Client: A methionine stands on one of this target's helices, with a phenylalanine next to it and a tyrosine a turn farther along. What kind of binder suits a site like that?

The target is a bacterial NERD domain-containing protein, possibly just one domain of it: MSELFKRDELKFKGRARQINSFLGLIRRRNITPTDIDGIIDYHGKAFIILEGKYGDAELPKGQKIALENLANAILESKRQVVVIIFRHHVHDINNDIIVSEQIVSDIYYKKKWETITAQKNVIEVIQMFENYCDMNNFKI

The starting design is a nanobody: QVQLVESGGGLVQVGGSLRLSCVVSGSIDSLGKNGWYRQAPGKRREMVADIAVFNLKDYAGSVKGRFTISRDNAKKTSYLQMNNVKPEDTGVYYCRLLDEGVYWGQGTQVTVSS

Predicted starting complex, target first:
Amino acid sequence: MSELFKRDELKFKGRARQINSFLGLIRRRNITPTDIDGIIDYHGKAFIILEGKYGDAELPKGQKIALENLANAILESKRQVVVIIFRHHVHDINNDIIVSEQIVSDIYYKKKWETITAQKNVIEVIQMFENYCDMNNFKI
Amino acid sequence: QVQLVESGGGLVQVGGSLRLSCVVSGSIDSLGKNGWYRQAPGKRREMVADIAVFNLKDYAGSVKGRFTISRDNAKKTSYLQMNNVKPEDTGVYYCRLLDEGVYWGQGTQVTVSS
């Protein structure tokens, strides 16, 4: 029983898959919710925002703008923040996606998008971000 | 406006080493995604090395393990260390900066002789 839940896994995978509609949450000026696949919070000092895409799927314009606005707001508070777009090819929707192993395709940092061709997975990019913060004296 | 000035090109013997520099000047906030491209006579310009956010580096397969890209953000300078050069490395080497637009230097000639 104690081994059924690990800190780095979703506790109730079936329940997470039940979130499939934002019906009733369309707001003024047709503003609709945008989801985020994960957030890593370094005790309020820095934030990593994770968003996954299947294959070559485009990042919808509305989601892209929302991620930019959120990251920019955090940046204005003098915190480090990065948005990491990763891509996966897990076709069977019943199969799990291990985020740490997926390849990073795009990064948003300090108000700039950069396409990443270096073939690095999510954990490698996270570690590089952490090292970058250390080297620039950003305590995280 | 932004200017890119390459230097360090020249004649180098096969198996030798050469270090290229690209000094960026003008109104930019930081040295963003930058890289090195090359063009041999009669061929199209190709990527050699690229350095992105968090020093994420990418290399063309033909130079991987022999060339190293680096940068010094305080000096706004990009470097390409070329080791164990081969005749196919001959060409004009261009610095590129991607920052709100695409900027190119005028190029520096590298000629590998036997």

Consultant: That methionine is the target's M128, and its helix lies beside strands carrying V82, I107 and Y109. The nanobody's CDR2 meets this greasy patch, while CDR1 and CDR3 reach the more polar K112, E114 and T115. Numbering runs sequentially along each chain and follows no antibody scheme. All the structures and outcomes here are computed predictions, and none is a measurement. Each mutant is compared with the reference, meaning the best design so far.

Client: What happens with K to Y at position 33, in the binder's CDR1?

Consultant: That is expected to hurt badly. K33 lies against the target's E114 and hydrogen-bonds to the backbone of T115, whereas the tyrosine mutant has no reliable placement on the target. A flexible, positive side chain probably suits this acidic spot better than a rigid ring.

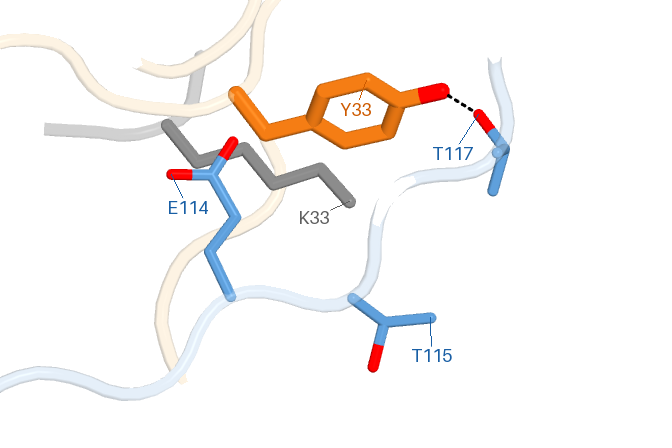
K to Y at binder position 33 near the target's E114, T115 and T117, with the old side chain gray, the new one orange and target residues blue. Only one of the repeated predictions is pictured each time, with dashes for its possible hydrogen bonds; some don't hold up in repeat predictions, and the text doesn't count them.

Client: And A to I at position 52 with D to T at position 58, both in CDR2?

Consultant: The pair is expected to hurt a great deal. A52 only grazes the target's E114 and I116, while D58 hydrogen-bonds to T117 and rests on T117 and A118. The mutant's binding mode is uncertain. Both new side chains branch close to the backbone and may crowd the interface, but their effects cannot be separated.

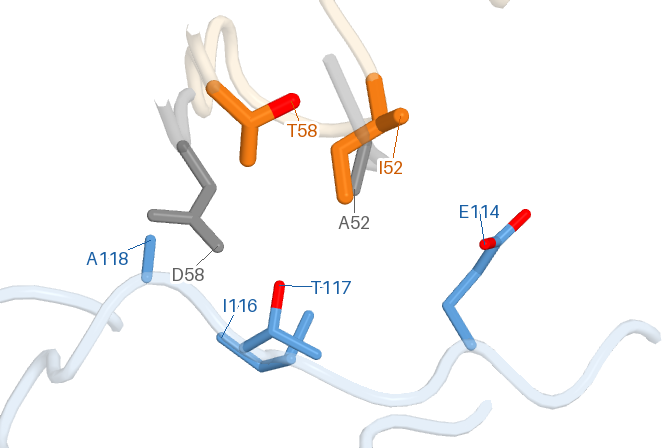
A to I at position 52 and D to T at position 58, with the target's E114, I116, T117 and A118.

Client: What about D to A at position 58, alone?

Consultant: This one is expected to help, and it becomes the reference. Alanine gives up the aspartate's hydrogen bond but still sits against the target's T117 and A118. Meanwhile the binder's D50 gains a hydrogen bond to T117. Trimming position 58 plausibly lets the loop settle against D50 and removes a negative charge from beside it.

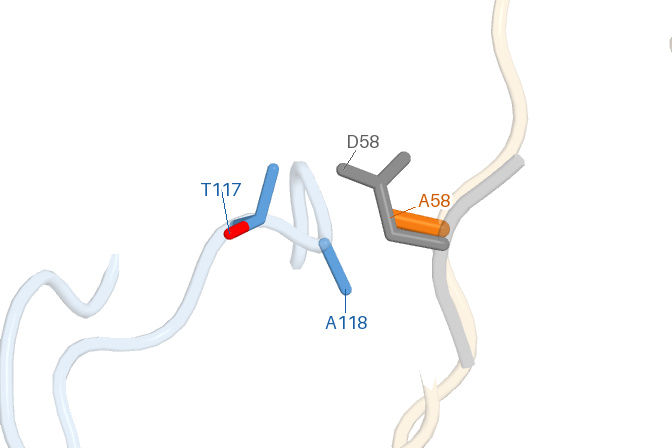
D to A at position 58, beside the target's T117 and A118.

Client: From there, A to I at position 58?

Consultant: Expect it to hurt severely. Alanine's methyl group fits against the target's T117 and A118, but with isoleucine no dependable complex emerges. The likely reason is that this loop leaves too little room for a bulky, branched side chain.

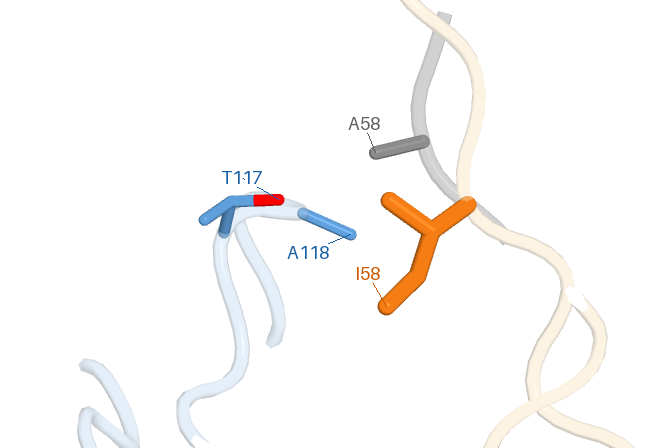
A to I at position 58, with the target's T117 and A118.

Client: How does A to G at position 52 fare?

Consultant: It is expected to hurt heavily. Glycine keeps the faint contact with the target's E114 and loses the one with I116, which seems too little to explain so large an effect. The alanine may also steady CDR2, since glycine allows a backbone much more freedom.

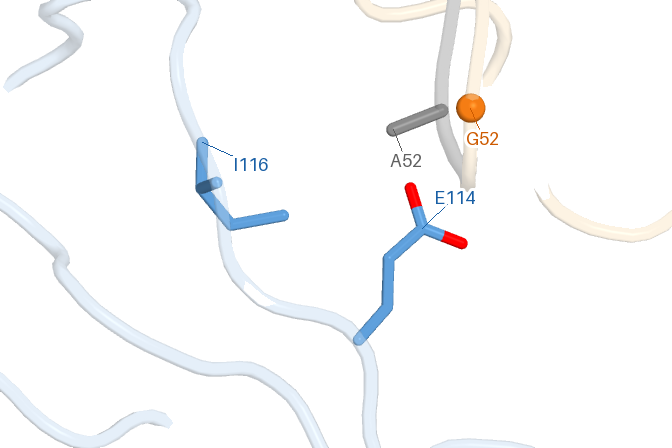
A to G at position 52, near the target's E114 and I116.

Client: Take F to L at position 54 together with L to V at position 56, again in CDR2.

Consultant: Together they are expected to hurt greatly. F54 nestles among the target's V82, I107, Y109, M128, F129 and Y132, and L56 covers I116, K120, V125 and M128. The mutant cannot be placed with confidence. Shrinking both side chains may leave the hydrophobic patch underfilled, though this pair cannot show which matters more.

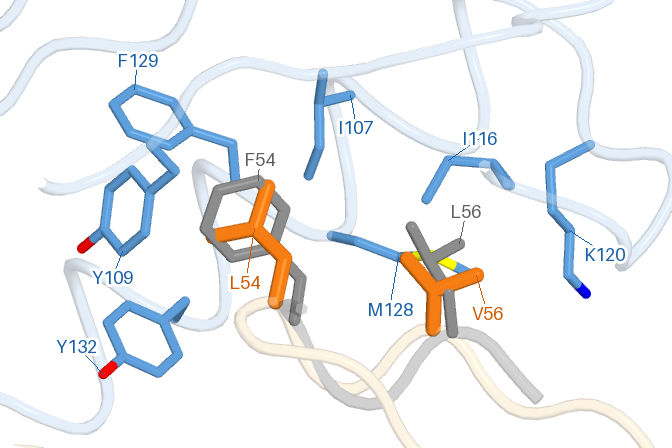
F to L at position 54 and L to V at position 56, with the target's I107, Y109, I116, K120, M128, F129 and Y132.

Client: What of K to W at position 57 with A to G at position 58?

Consultant: The combination is expected to hurt considerably. In the reference, K57 just brushes the target's A118, and A58 rests on T117 and A118. No trustworthy arrangement appears for the mutant. Glycine removes the methyl group facing that loop and tryptophan adds a large ring next door, so either could be responsible.

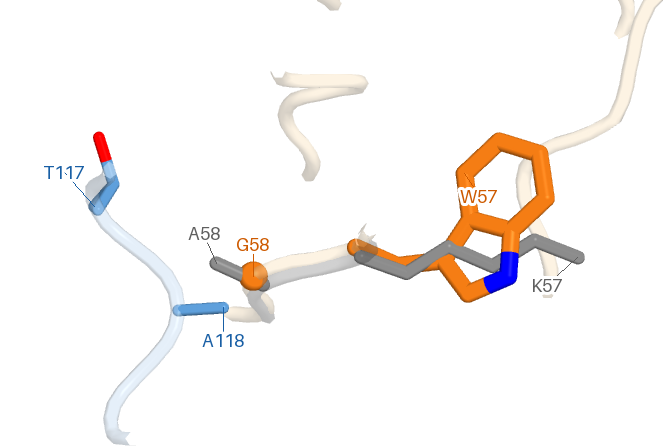
K to W at position 57 and A to G at position 58, laid onto the earlier design's pose beside the target's T117 and A118.

Client: And F to L at position 54 by itself?

Consultant: Even alone, it is expected to hurt badly. The phenylalanine's contacts with the target's Y109, F129, Y132 and their aliphatic neighbours give way to an uncertain binding mode. Leucine is hydrophobic too, so the pocket appears to need the size and flat shape of the ring. This replacement could account for the earlier result with valine at 56, which leaves that valine unjudged.

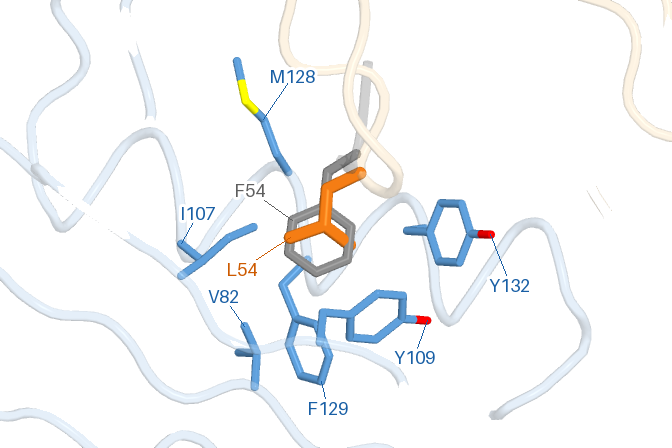
F to L at position 54, among the target's V82, I107, Y109, M128, F129 and Y132.

Client: What does K to L at position 57 do?

Consultant: It is expected to hurt. Lysine and leucine both make only glancing contact with the target's A118, so the contacts do not explain the loss. Perhaps a charged side chain is more comfortable at the edge of the interface.

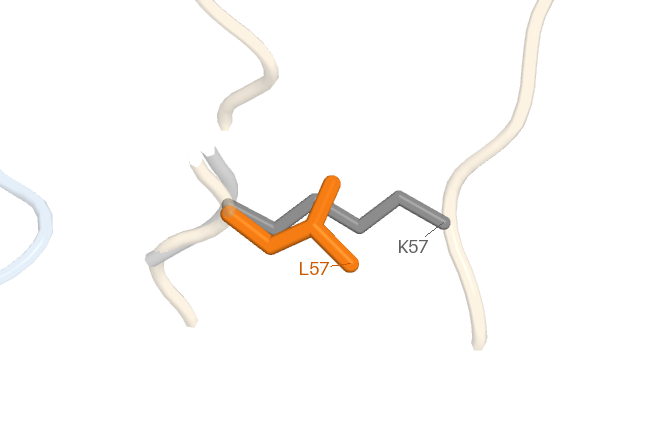
K to L at position 57, with no target residue close enough to be drawn.

Client: How about A to Q at position 58 plus D to H at position 99, in CDR3?

Consultant: That mutant is expected to hurt binding sharply. The reference has A58 against the target's T117 and A118, and D99 in a salt bridge with K112, while the mutant has no convincing pose. Glutamine may be too long for its space, and histidine lacks the negative charge that attracts lysine. Neither is isolated here.

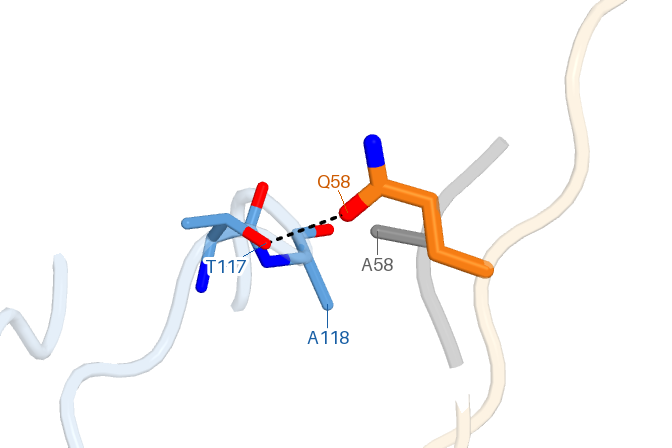
A to Q at position 58, next to the target's T117 and A118.

Client: Also in CDR3, what about V to D at position 102?

Consultant: The replacement is expected to help, so it joins A58 in the reference. Neither valine nor aspartate makes lasting contact with the target, and the contacts offer no explanation. An effect on the shape of CDR3 or on the binder's overall charge is possible, but speculative.

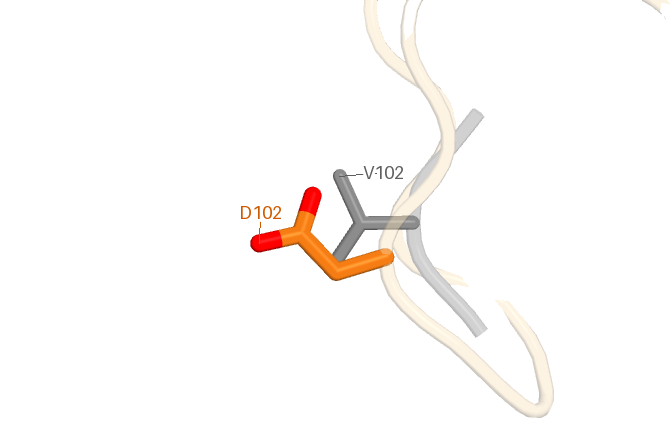
V to D at position 102, where no target residue lies near enough to be drawn.

Client: Suppose we have V to L at position 53, in CDR2, and D to N at position 99.

Consultant: Those two are expected to hurt. Leucine keeps valine's contacts with the target's I107 and E114, including the backbone hydrogen bond to E114, but no longer reaches Y109. Asparagine turns the salt bridge with K112 into a hydrogen bond from a neutral side chain. Each change could weaken the modelled interface, and the cost cannot be assigned to just one.

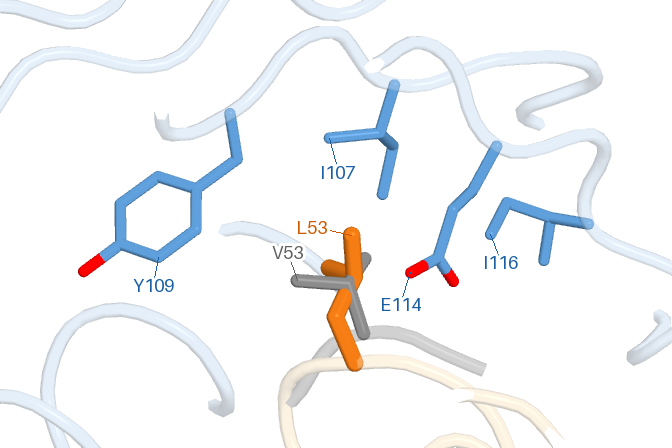
V to L at position 53, with the target's I107, Y109, E114 and I116.

Client: What is the outlook for D to Y at position 50, where CDR2 begins?

Consultant: It is expected to hurt a lot. D50 supplies the hydrogen bond to the target's T117, and with tyrosine the binder finds no secure position. Tyrosine can hydrogen-bond as well, but its hydroxyl sits at the far end of a large ring, probably overshooting a partner this close.

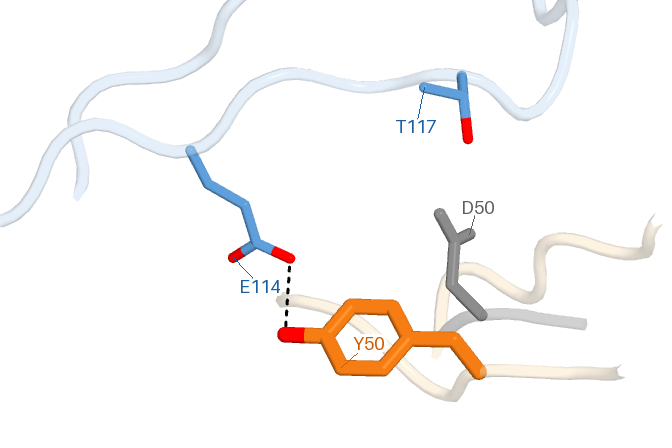
D to Y at position 50, near the target's E114 and T117.

Client: And I to L at position 28, in CDR1, with L to I at position 56?

Consultant: This pair is expected to help, and both replacements carry forward into the reference. Position 28 has no stable contact with the target before or after. I56 stays on the target's I116, V125 and M128 and drops leucine's contact with K120. Isoleucine may fit the hydrophobic part of that surface more neatly, but an indirect contribution from L28 cannot be excluded.

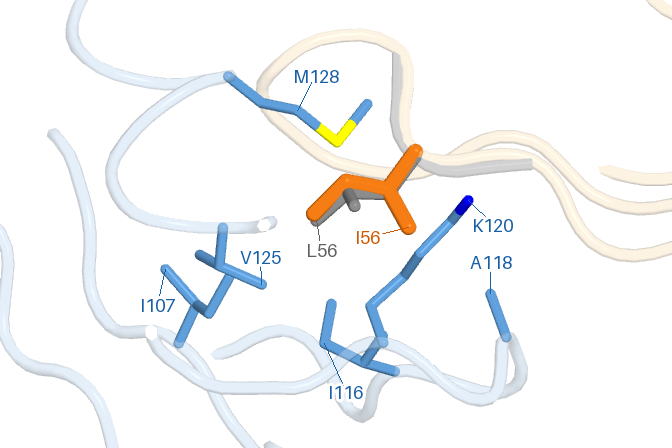
L to I at position 56, with the target's I107, I116, A118, K120, V125 and M128.

Client: What about F to Y at position 54 along with K to V at position 57?

Consultant: They are expected to hurt markedly. Y54 retains phenylalanine's contacts with the target's V82, Y109, F129 and Y132 but loses M128. V57, like the lysine, scarcely meets A118. A hydroxyl in a greasy pocket is one suspect, and losing the lysine is another, given the result with leucine there.

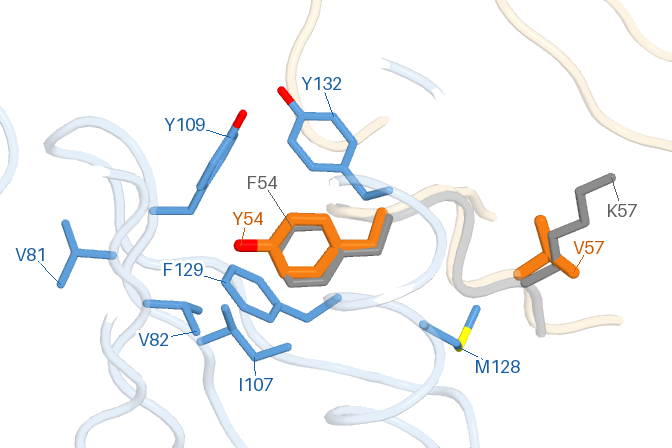
F to Y at position 54 and K to V at position 57, with the target's V81, V82, I107, Y109, M128, F129 and Y132.

Client: And F to Y at position 54 with the lysine left in place?

Consultant: That is also expected to hurt greatly. Tyrosine touches the same target residues as phenylalanine, M128 included, so the list of contacts does not explain it. The only chemical difference is the hydroxyl, which presumably crowds the pocket or is buried without a hydrogen-bonding partner.

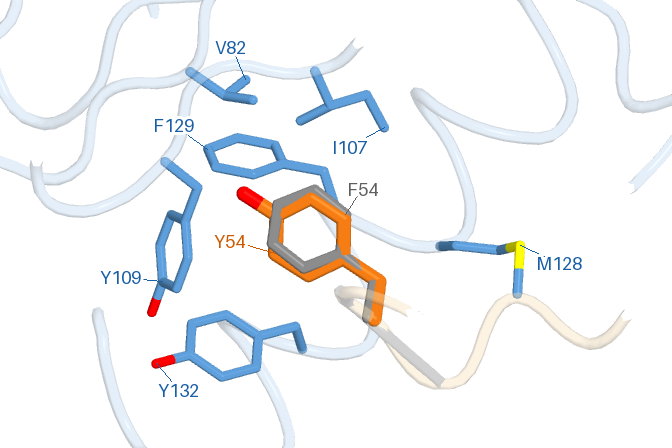
F to Y at position 54, surrounded by the target's V82, I107, Y109, M128, F129 and Y132.

Client: What happens with A to V at position 58?

Consultant: Valine is expected to hurt substantially. It keeps alanine's contact with the target's A118 but loses T117, and the hydrogen bond from the binder's D50 to T117 disappears too. F54 picks up a contact with I107, evidently too little to compensate. As with isoleucine, a branched side chain seems to hold the target's loop away.

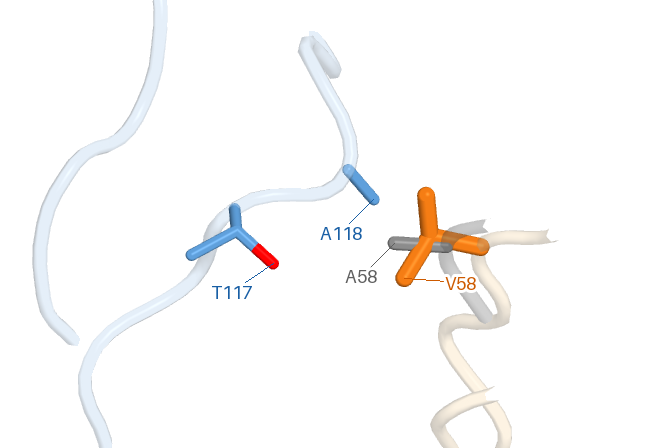
A to V at position 58, beside the target's T117 and A118.

Client: Which design comes out best overall?

Consultant: The one with I to L at position 28, L to I at position 56, D to A at position 58 and V to D at position 102. It is predicted to bind far better than the starting design, and its modelled interface is confident.

Its sequence is: QVQLVESGGGLVQVGGSLRLSCVVSGSLDSLGKNGWYRQAPGKRREMVADIAVFNIKAYAGSVKGRFTISRDNAKKTSYLQMNNVKPEDTGVYYCRLLDEGDYWGQGTQVTVSS

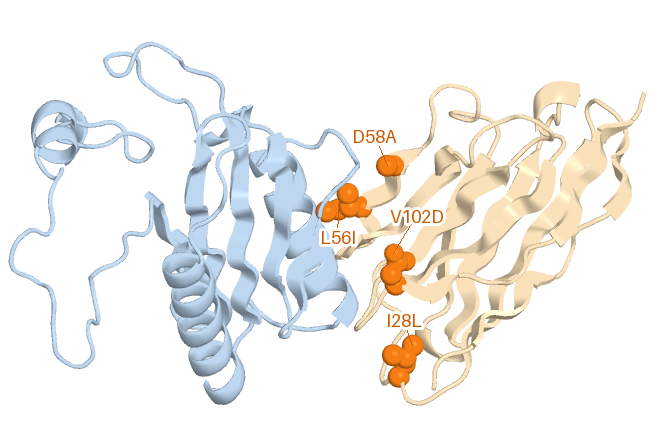
The whole final complex, with the target pale blue, the binder pale orange and the side chains that differ from the start as orange spheres.

Client: So what does this target want from a binder?

Consultant: The predictions favor phenylalanine at binder position 54, in the pocket formed by the target's V82, Y109, M128, F129 and Y132, where both leucine and tyrosine fare poorly. Around it they favor aliphatic side chains: V53 on the target's I107 and Y109, with its backbone bonded to E114, and I56 on I116, V125 and M128.

On the polar side, they favor the binder's K33 at the target's E114 and T115, D50 at T117, and D99 opposite K112, although D99 is only ever replaced alongside another residue. Position 58 does best as alanine, which appears to leave room for D50's hydrogen bond. A52, K57 and D102 are also preferred despite little or no contact. The replacements to avoid, on these predictions, are tyrosine at 33 or 50, glycine at 52, leucine at 57, and branched hydrophobic side chains at 58.